Shaping a minibinder against an IraD/Gp25-like protein

The target is an IraD/Gp25-like domain-containing protein from Lachnospiraceae, possibly just one domain of it.

Target sequence: MAVVFVGFDYMNEEIVAEIKRNVTALLETPEGSCPGDRAYGISFDFVDMPINVAKNLAALSVIDKLEVYEPRVELKEITTETDLESGHLKNIYLIGPNKDYEETEADEE

Starting binder, 64 residues: SNYPYLFFDMSDFSEEAIRERLSEAELMIEILEKGKKTKAKRKQLEWYEEQFKEQRKKLKELLQ

This is the structural model for those sequences.
Amino acid sequence: MAVVFVGFDYMNEEIVAEIKRNVTALLETPEGSCPGDRAYGISFDFVDMPINVAKNLAALSVIDKLEVYEPRVELKEITTETDLESGHLKNIYLIGPNKDYEETEADEE
Amino acid sequence: SNYPYLFFDMSDFSEEAIRERLSEAELMIEILEKGKKTKAKRKQLEWYEEQFKEQRKKLKELLQ
Repeated sequence: MAVVFVGFDYMNEEIVAEIKRNVTALLETPEGSCPGDRAYGISFDFVDMPINVAKNLAALSVIDKLEVYEPRVELKEITTETDLESGHLKNIYLIGPNKDYEETEADEE
Repeated sequence: SNYPYLFFDMSDFSEEAIRERLSEAELMIEILEKGKKTKAKRKQLEWYEEQFKEQRKKLKELLQ
């Protein structure tokens, strides 16, 4: 899984760094592995499915988890590339600001 | 352009490719209909339903 952050140039650098840390931690954590919150992370319980089906389910999981755990962002686009080192397909998730997110006091300094 | 669930090779019009897309769409429809409904899952379900119809039409035309 590869993630690219786009469209954050207008935001405070410390807030952008916080967002990037939150998204990276969420997407790198297996769902169920966090003792304080078993829903945190991404599920991989569809490994036996055809690869395109599994990839699309993974993408939907990313969309749904971002809405819960880092609502300041949204998935803008997914592209698929062949990883030249492995020869396998990989999804590249373009993540940008959530235009519908209403800023809260927590986003201010 | 905003459909993250697109099959990456829609240019292959062989019977085998069409049947593979039909099988994948059918499985996605089954999973998404049974599961918890979210905004993203409803949108993808609609897309796969349309793709199933399109690929079935293409298969029928190919086999004539």

The site centers on a target helix that exposes hydrophobic Val53, Leu57, Leu60 and Ile63 among polar Asn52, Asn56 and Asp64, with a strand alongside. The binder approaches with two helices and an N-terminal loop. All structures here are computed, so every effect on binding is a prediction and not a measurement. Each variant is compared with the parent, the best design up to that point.

We begin with arginine in place of Lys41, a second-helix residue that rests on target Leu60 and forms a salt bridge with target Asp64. Against the parent, its predicted binding is judged better. Arginine keeps both contacts, though binder Ala40 loses target Ile63. Its broad guanidinium group may engage the carboxylate more effectively. This variant becomes the parent.

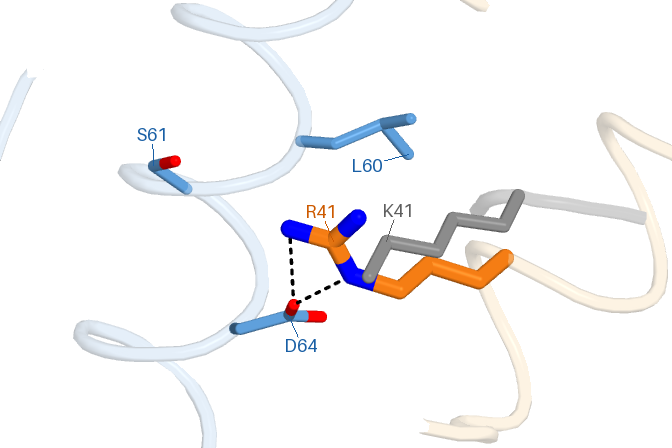
Arginine in place of Lys41 near target Leu60 and Asp64, with the old side chain gray, the new one orange and target residues blue. The close-ups each come from a single predicted structure, whose polar contacts are dashed; the text counts only contacts that most of the models share.

Next come tyrosine in place of Glu24 and methionine in place of Ala40. Glu24, on the first helix, hydrogen-bonds to target Asn52 and touches Val53, while Ala40 grazes target Leu60, Ile63 and Asp64. With these swaps, we see much looser predicted binding. The binder has no reliable placement, so contacts cannot explain the result.

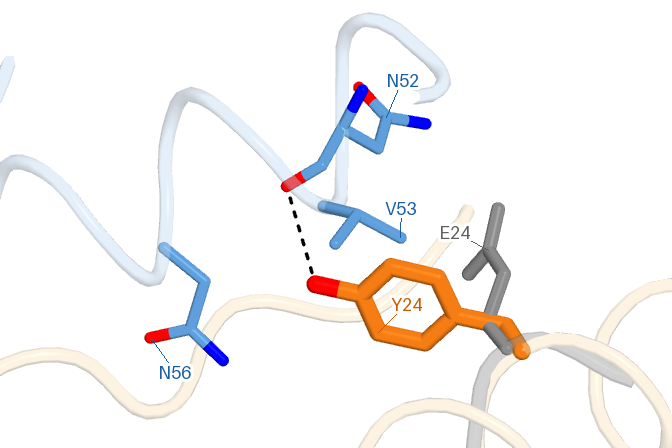
Tyrosine in place of Glu24, with target Asn52, Val53 and Asn56.

Now take phenylalanine in place of Leu6, aspartate in place of Ala25 and serine in place of Arg41. Only Arg41 has steady contacts, with target Leu60 and Asp64. Versus the parent, this variant is expected to bind far worse. Phe6 skims the target, Asp25 stays clear, and Ser41 hardly reaches Leu60. The lost salt bridge is a likely cause, though it is not isolated.

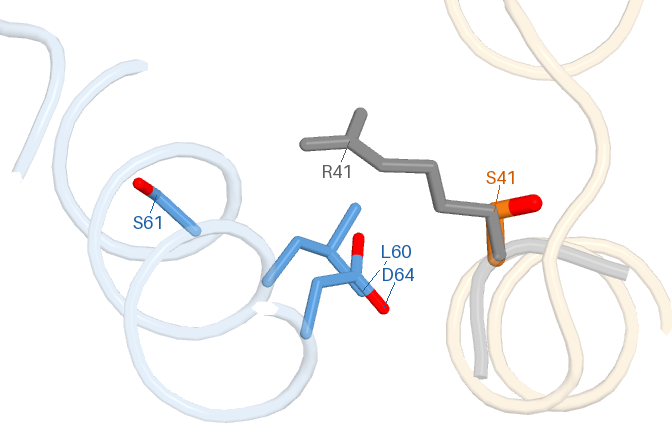
Serine in place of Arg41, with target Leu60, Ser61 and Asp64.

Consider asparagine in place of Leu6, in the loop, with isoleucine in place of Leu22, on the first helix. Neither leucine holds a steady target contact. Built into the parent, the pair tightens predicted binding. The new residues make no steady contact either, but binder Phe7 now meets target Asn52, and binder Tyr48 leans on target Asn56. The effect is probably indirect, and both swaps carry forward.

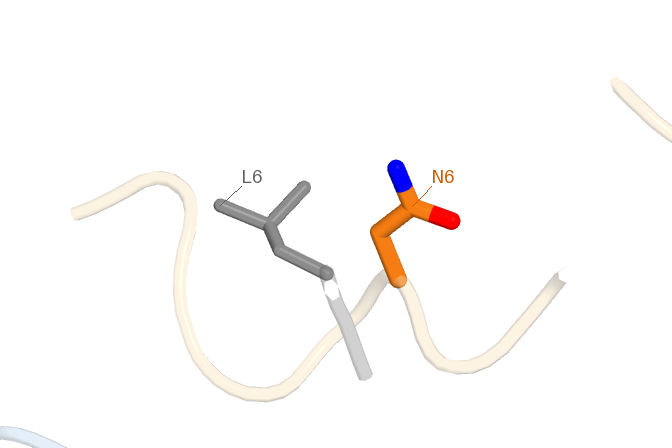
Asparagine in place of Leu6, with no target residue near enough to draw.

The next variant has tyrosine in place of Met10, a loop residue without steady contacts, and valine in place of Glu24, which hydrogen-bonds to target Asn52 and touches Val53. Together they are a predicted loss for binding. Tyr10 stays clear, and Val24 keeps only Val53. Binder Phe8 meets target Asn52, but the recent gains at binder Phe7 and Tyr48 disappear. The missing hydrogen bond may contribute, although neither swap is tested alone.

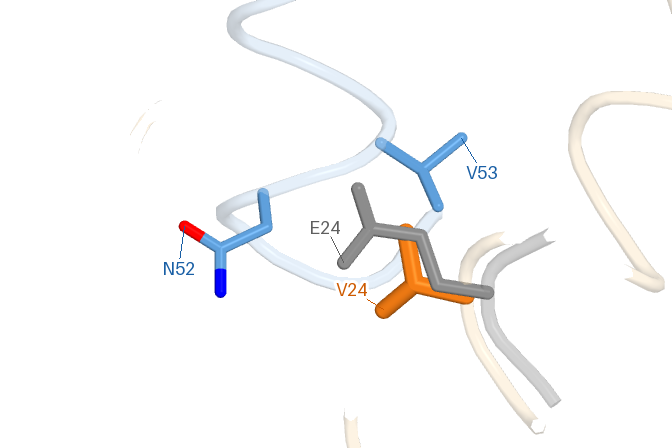
Valine in place of Glu24, with target Asn52 and Val53.

Valine in place of Glu24 returns, with aspartate in place of Pro4 and leucine in place of Gln44. Besides the contacts of Glu24, the parent has Gln44 hydrogen-bonding to target Asn56 and touching Leu60, while Pro4 has no steady partner. In predicted binding, the advantage goes to the variant.

The binder shifts. Leu44 lies against target Leu60 and Ile63, and Val24 against target Asn52 and Asn56. Asp4 forms a salt bridge with target Lys76, despite the like charge of Glu74 nearby. Binder Asn6 makes a backbone-to-backbone hydrogen bond with target Lys76, and binder Phe7 leaves target Asn52, Lys55 and Asn56 for Ala59. Better hydrophobic matching and a loop anchored to the strand plausibly explain the gain. All three swaps enter the parent, and the differing outcomes with Val24 suggest that context matters.

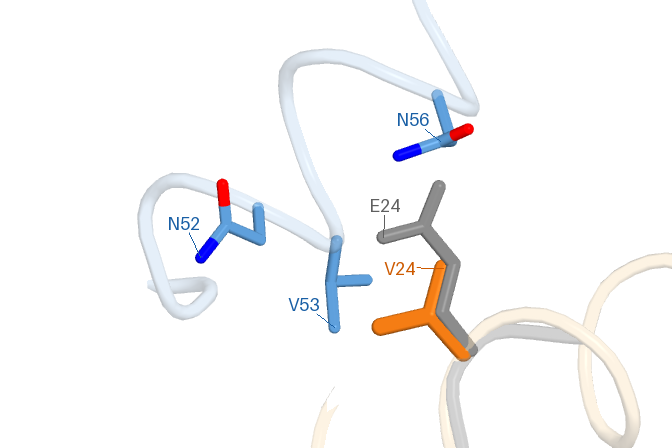
Valine in place of Glu24, with target Asn52, Val53 and Asn56 and the old binder laid onto the new pose.

Now we try tyrosine in place of Lys43, which in this pose forms salt bridges from the second helix to target Glu74 and Asp100. Its predicted binding is judged far worse than the parent's. Tyrosine finds no steady partner, and the loop's backbone bond to target Lys76 goes too. Binder Lys39 picks up Asp100, apparently without compensating. This lone swap suggests that the acidic pair favors a positive charge here.

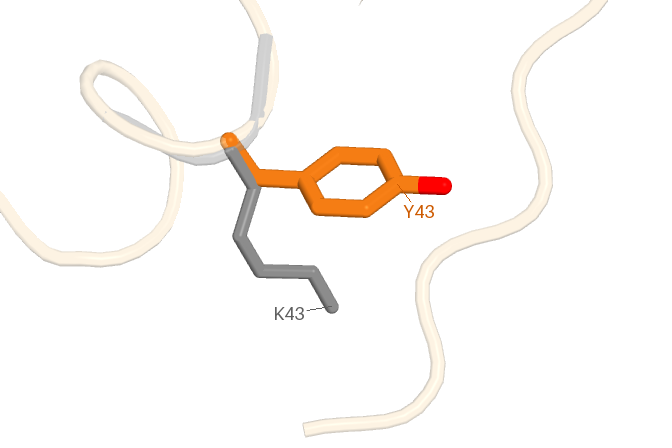
Tyrosine in place of Lys43, with the old binder laid onto the new pose and no target residue near enough to draw.

Two loop swaps follow, glutamate in place of Asn6 and tyrosine in place of Phe8. Asn6 bonds to the backbone of target Lys76 and touches Glu77, while Phe8 rests on target Asn56. If we introduce both, modelled binding becomes much looser. In a different pose, Glu6 forms a salt bridge with target Lys55 and Tyr8 meets target Asn52. A new salt bridge seems a poor trade for the hold on the strand.

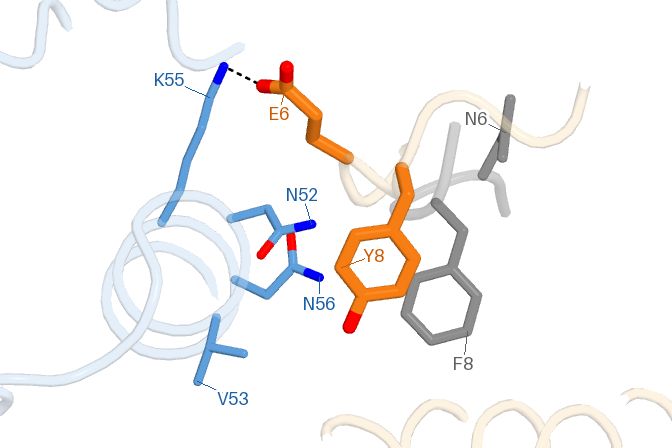
Glutamate in place of Asn6 and tyrosine in place of Phe8, with target Asn52, Lys55 and Asn56 and the old binder laid onto the new pose.

Next are histidine in place of Asn6, phenylalanine in place of Met28 and tryptophan in place of Leu44. Asn6 holds the target strand, first-helix Met28 covers target Asn56, Leu57 and Leu60, and Leu44 covers target Leu60 and Ile63. This variant is predicted to bind far worse than the parent. His6 lacks the backbone bond, and both Phe28 and Trp44 lose Leu60. Trp44 reaches target Ala59, Ile63 and Leu75 as binder Phe7 loses the first two, suggesting competition for space.

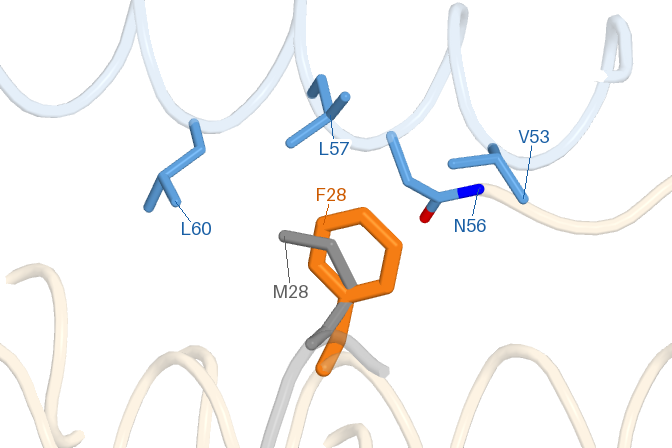
Phenylalanine in place of Met28, with target Val53, Asn56, Leu57 and Leu60.

Take leucine in place of Asn6, lysine in place of Arg41 and glutamine in place of Leu44, all starting residues. The parent's side of this exchange touches target Lys76 and Glu77, Leu60 and Asp64, and Leu60 and Ile63, respectively. The reversions greatly loosen predicted binding. The pose shifts, Leu6 moves to target Asn56, Lys41 loses the salt bridge and Gln44 keeps only Leu60. Binder Tyr5 takes up the strand, but binder Phe7 loses target Ala59, Ile63 and Leu75, which may account for part of the drop.

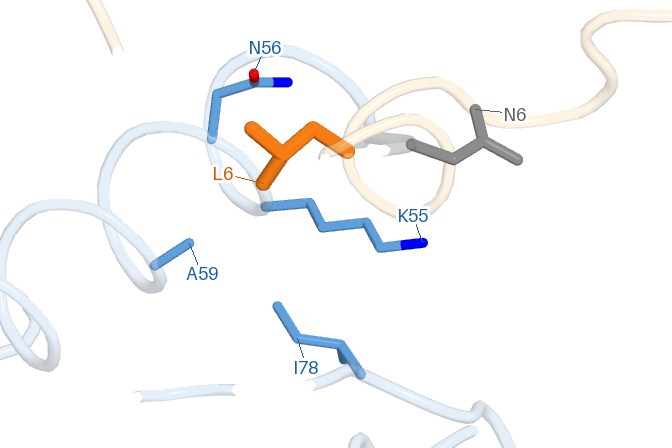
Leucine in place of Asn6, with target Lys55, Asn56, Ala59 and Ile78 and the old binder laid onto the new pose.

Another variant puts glutamine in place of Met28, leucine in place of Ala40 and leucine in place of Lys43. Met28 covers target Asn56, Leu57 and Leu60, Ala40 touches target Glu67 and bonds to it through the backbone, and Lys43 pairs with target Glu74 and Asp100. The combination is a large predicted loss. No dependable pose emerges, but a polar group facing leucines and a hydrocarbon facing acids are plausible mismatches.

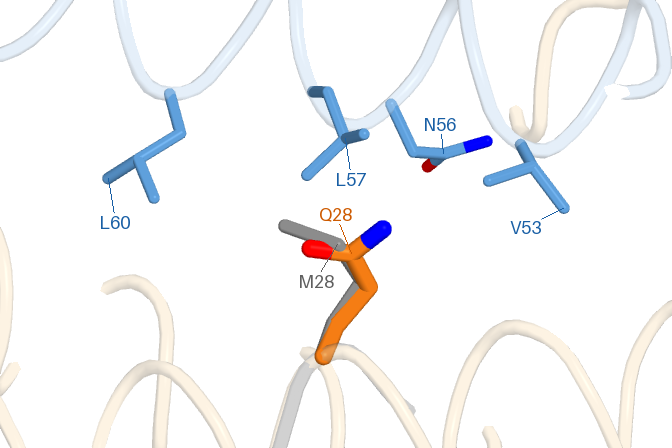
Glutamine in place of Met28, with target Val53, Asn56, Leu57 and Leu60 and the variant laid onto the earlier design's pose.

On the first helix, we try isoleucine in place of Val24, which touches target Asn52 and Asn56, and aspartate in place of Leu27, which touches target Val53. The predicted advantage goes to the parent by a wide margin. The variant's placement is uncertain, so we can only suspect the cost of putting a charge against Val53.

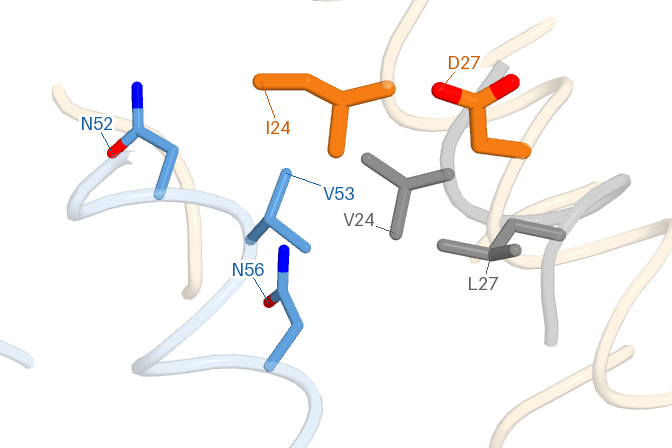
Isoleucine in place of Val24 and aspartate in place of Leu27, with target Asn52, Val53 and Asn56.

Where the second helix begins, we put lysine in place of Thr38, tyrosine in place of Lys39 and asparagine in place of Ala40. All three old residues hydrogen-bond to target Glu67, the last two through their backbones, and Lys39 also touches target Asp100. Computed binding is judged far worse. Lys38 and Asn40 still touch Glu67, and Tyr39 hydrogen-bonds to Asp100, but the bonds to Glu67 are gone. Exposed backbone NH groups at a helix's start suit a carboxylate, and these swaps probably disturb that fit.

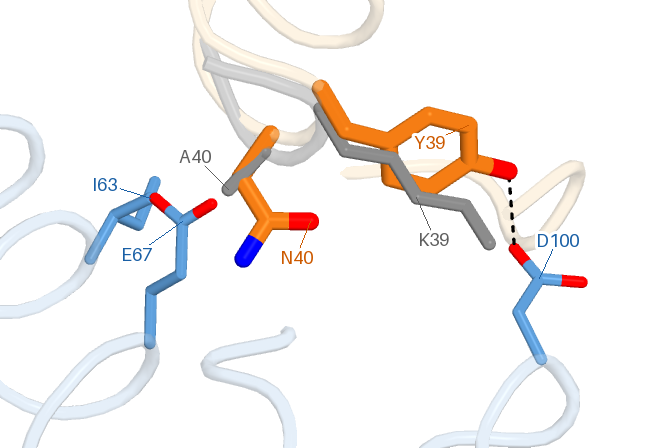
Tyrosine in place of Lys39 and asparagine in place of Ala40, with target Ile63, Glu67 and Asp100.

Next come leucine in place of Phe7, tyrosine in place of Phe8 and leucine in place of Met28. Phe7 nestles between target Ala59 and Ile63 and the strand from Leu75 to Ile78. Phe8 touches target Asn56, and Met28 spans Asn56, Leu57 and Leu60. With these swaps, we expect much looser binding. Leu7 retains only Ala59, Tyr8 just brushes Asn56, and Leu28 misses Leu60. The leucines may lack the reach these spots need.

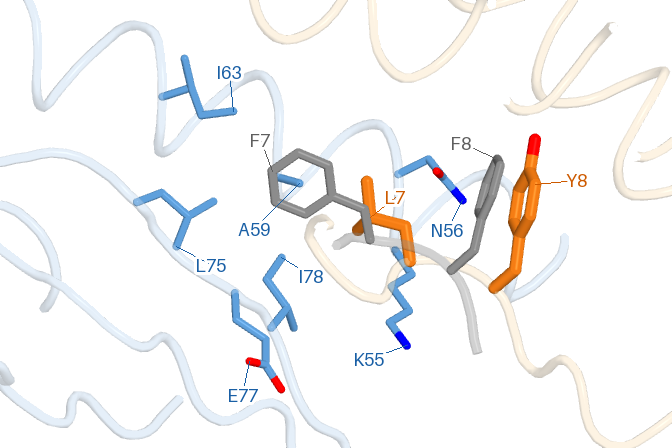
Leucine in place of Phe7 and tyrosine in place of Phe8, with target Asn56, Ala59, Ile63, Leu75 and Ile78.

Consider tyrosine in place of Ile31, a first-helix residue that only grazes target Leu57 and Leu60. Versus the parent, it is predicted to bind far worse. Tyr31 hydrogen-bonds to target Asp45 and lies against Met49 and Leu57, but the binder sits differently. The large ring seems to gain local contacts at the expense of the overall fit.

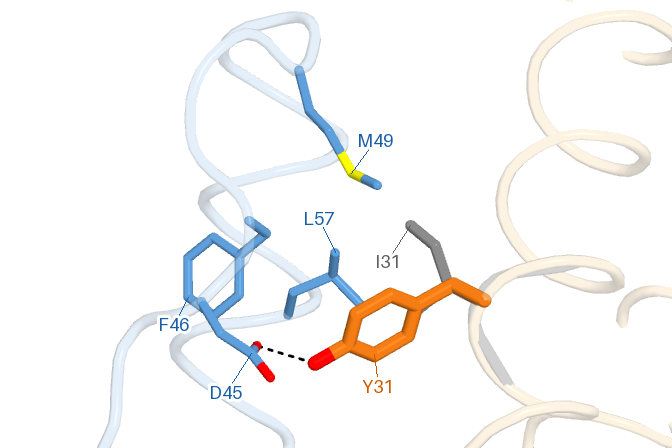
Tyrosine in place of Ile31, with target Asp45, Phe46, Met49 and Leu57 and the old binder laid onto the new pose.

Now take histidine in place of Phe7, the ring lodged between the target's helix and strand. This swap greatly loosens modelled binding. The pose shifts, and His7 moves to target Asn52 and Lys55, hydrogen-bonding to Asn56. Binder Tyr3 takes over target Ala59, Ile63 and Leu75, but binder Asn6 loses the strand. The smaller, more polar ring probably suits that hydrophobic groove poorly.

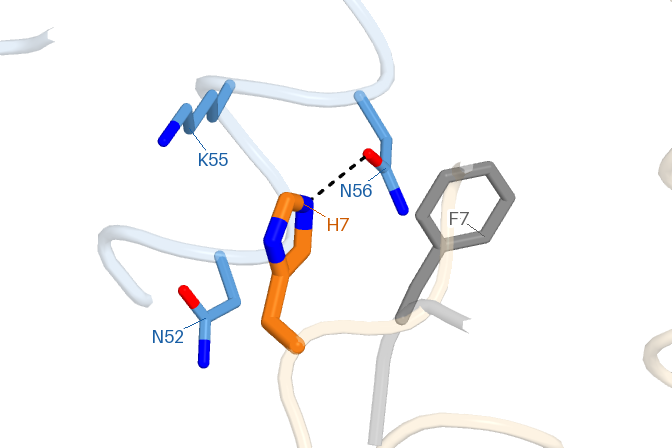
Histidine in place of Phe7, with target Asn52, Lys55 and Asn56 and the old binder laid onto the new pose.

We then pair glutamine in place of Tyr5, which skims target Glu74, Leu75 and Lys76, with leucine in place of Ala40, which sits against target Glu67. This is a large predicted loss for binding. Without a trustworthy pose, the contacts leave the cause open.

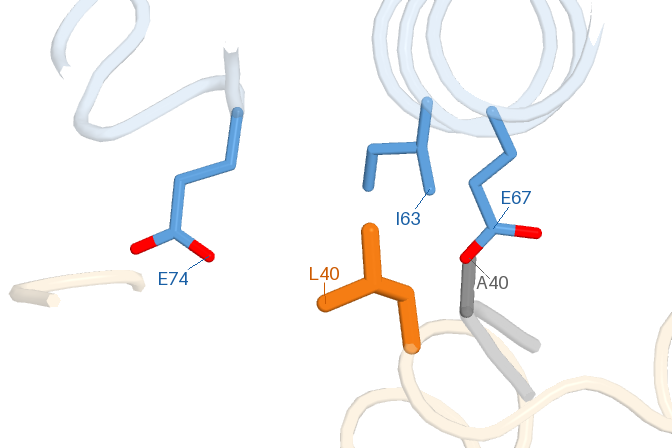
Leucine in place of Ala40, with target Ile63, Glu67 and Glu74.

Consider histidine in place of Lys39 and isoleucine in place of Ala40. Both old residues offer backbone hydrogen bonds to target Glu67, and Lys39 touches target Asp100. In predicted binding, the advantage goes to the parent. His39 hydrogen-bonds to Asp100, and Ile40 touches target Ile63, Glu67 and Glu74. However, both backbone bonds vanish and binder Leu44 loses target Leu60, perhaps because the added bulk holds the helix away.

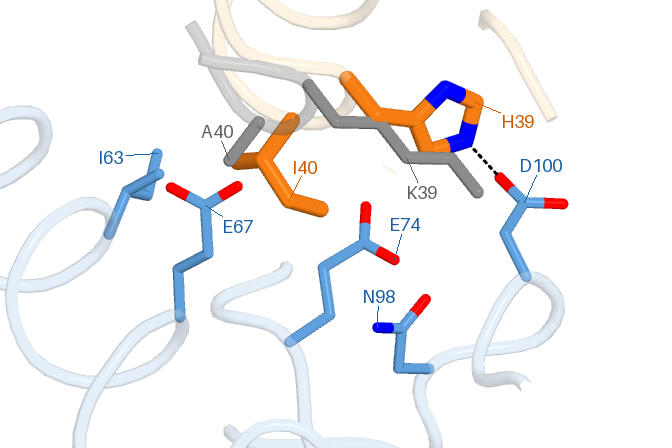
Isoleucine in place of Ala40 and histidine in place of Lys39, with target Ile63, Glu67, Glu74 and Asp100.

The best design overall is therefore the surviving parent, carrying Asp4, Asn6, Ile22, Val24, Arg41 and Leu44. It is predicted to bind far better than the start, with a confidently modelled interface.

Final binder: SNYDYNFFDMSDFSEEAIRERISVAELMIEILEKGKKTKARRKLLEWYEEQFKEQRKKLKELLQ

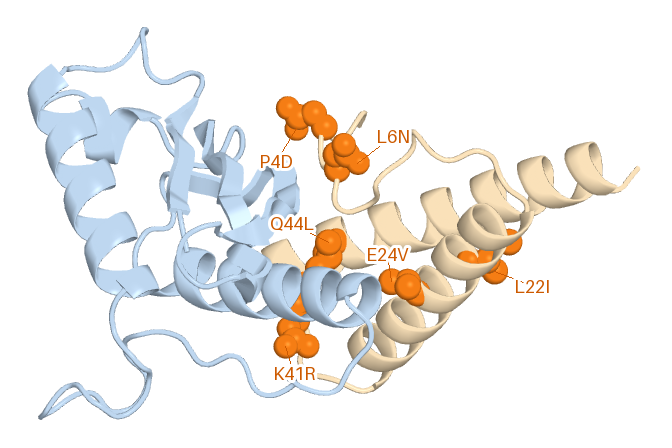
The whole final complex, with the target pale blue, the binder pale orange and side chains that differ from the start as orange spheres.

The predictions favor a hydrophobic center. Binder Phe7 fills the groove beside target Ala59, Ile63 and Leu75, while binder Leu27, Met28, Leu32 and Leu44 cover the target's Val53, Leu57, Leu60 and Ile63. Binder Glu20 and Tyr48 supply hydrogen bonds to target Asn52 and Asn56, with binder Val24 resting against both.

Around that center, they favor complementary charges: binder Arg41 for target Asp64, binder Lys43 for target Glu74 and Asp100, and binder Asp4 for target Lys76. Backbone fit also appears important, with binder Asn6 against the target strand and binder Thr38, Lys39 and a small Ala40 around target Glu67.

Single swaps argue most directly against histidine at binder position 7 and tyrosine at 31 or 43. Combined swaps argue more tentatively against polar residues at 27 and 28, bulk at 40 and 44, and replacing Asn6. Added contacts are not expected to help when they pull the binder away from these anchors.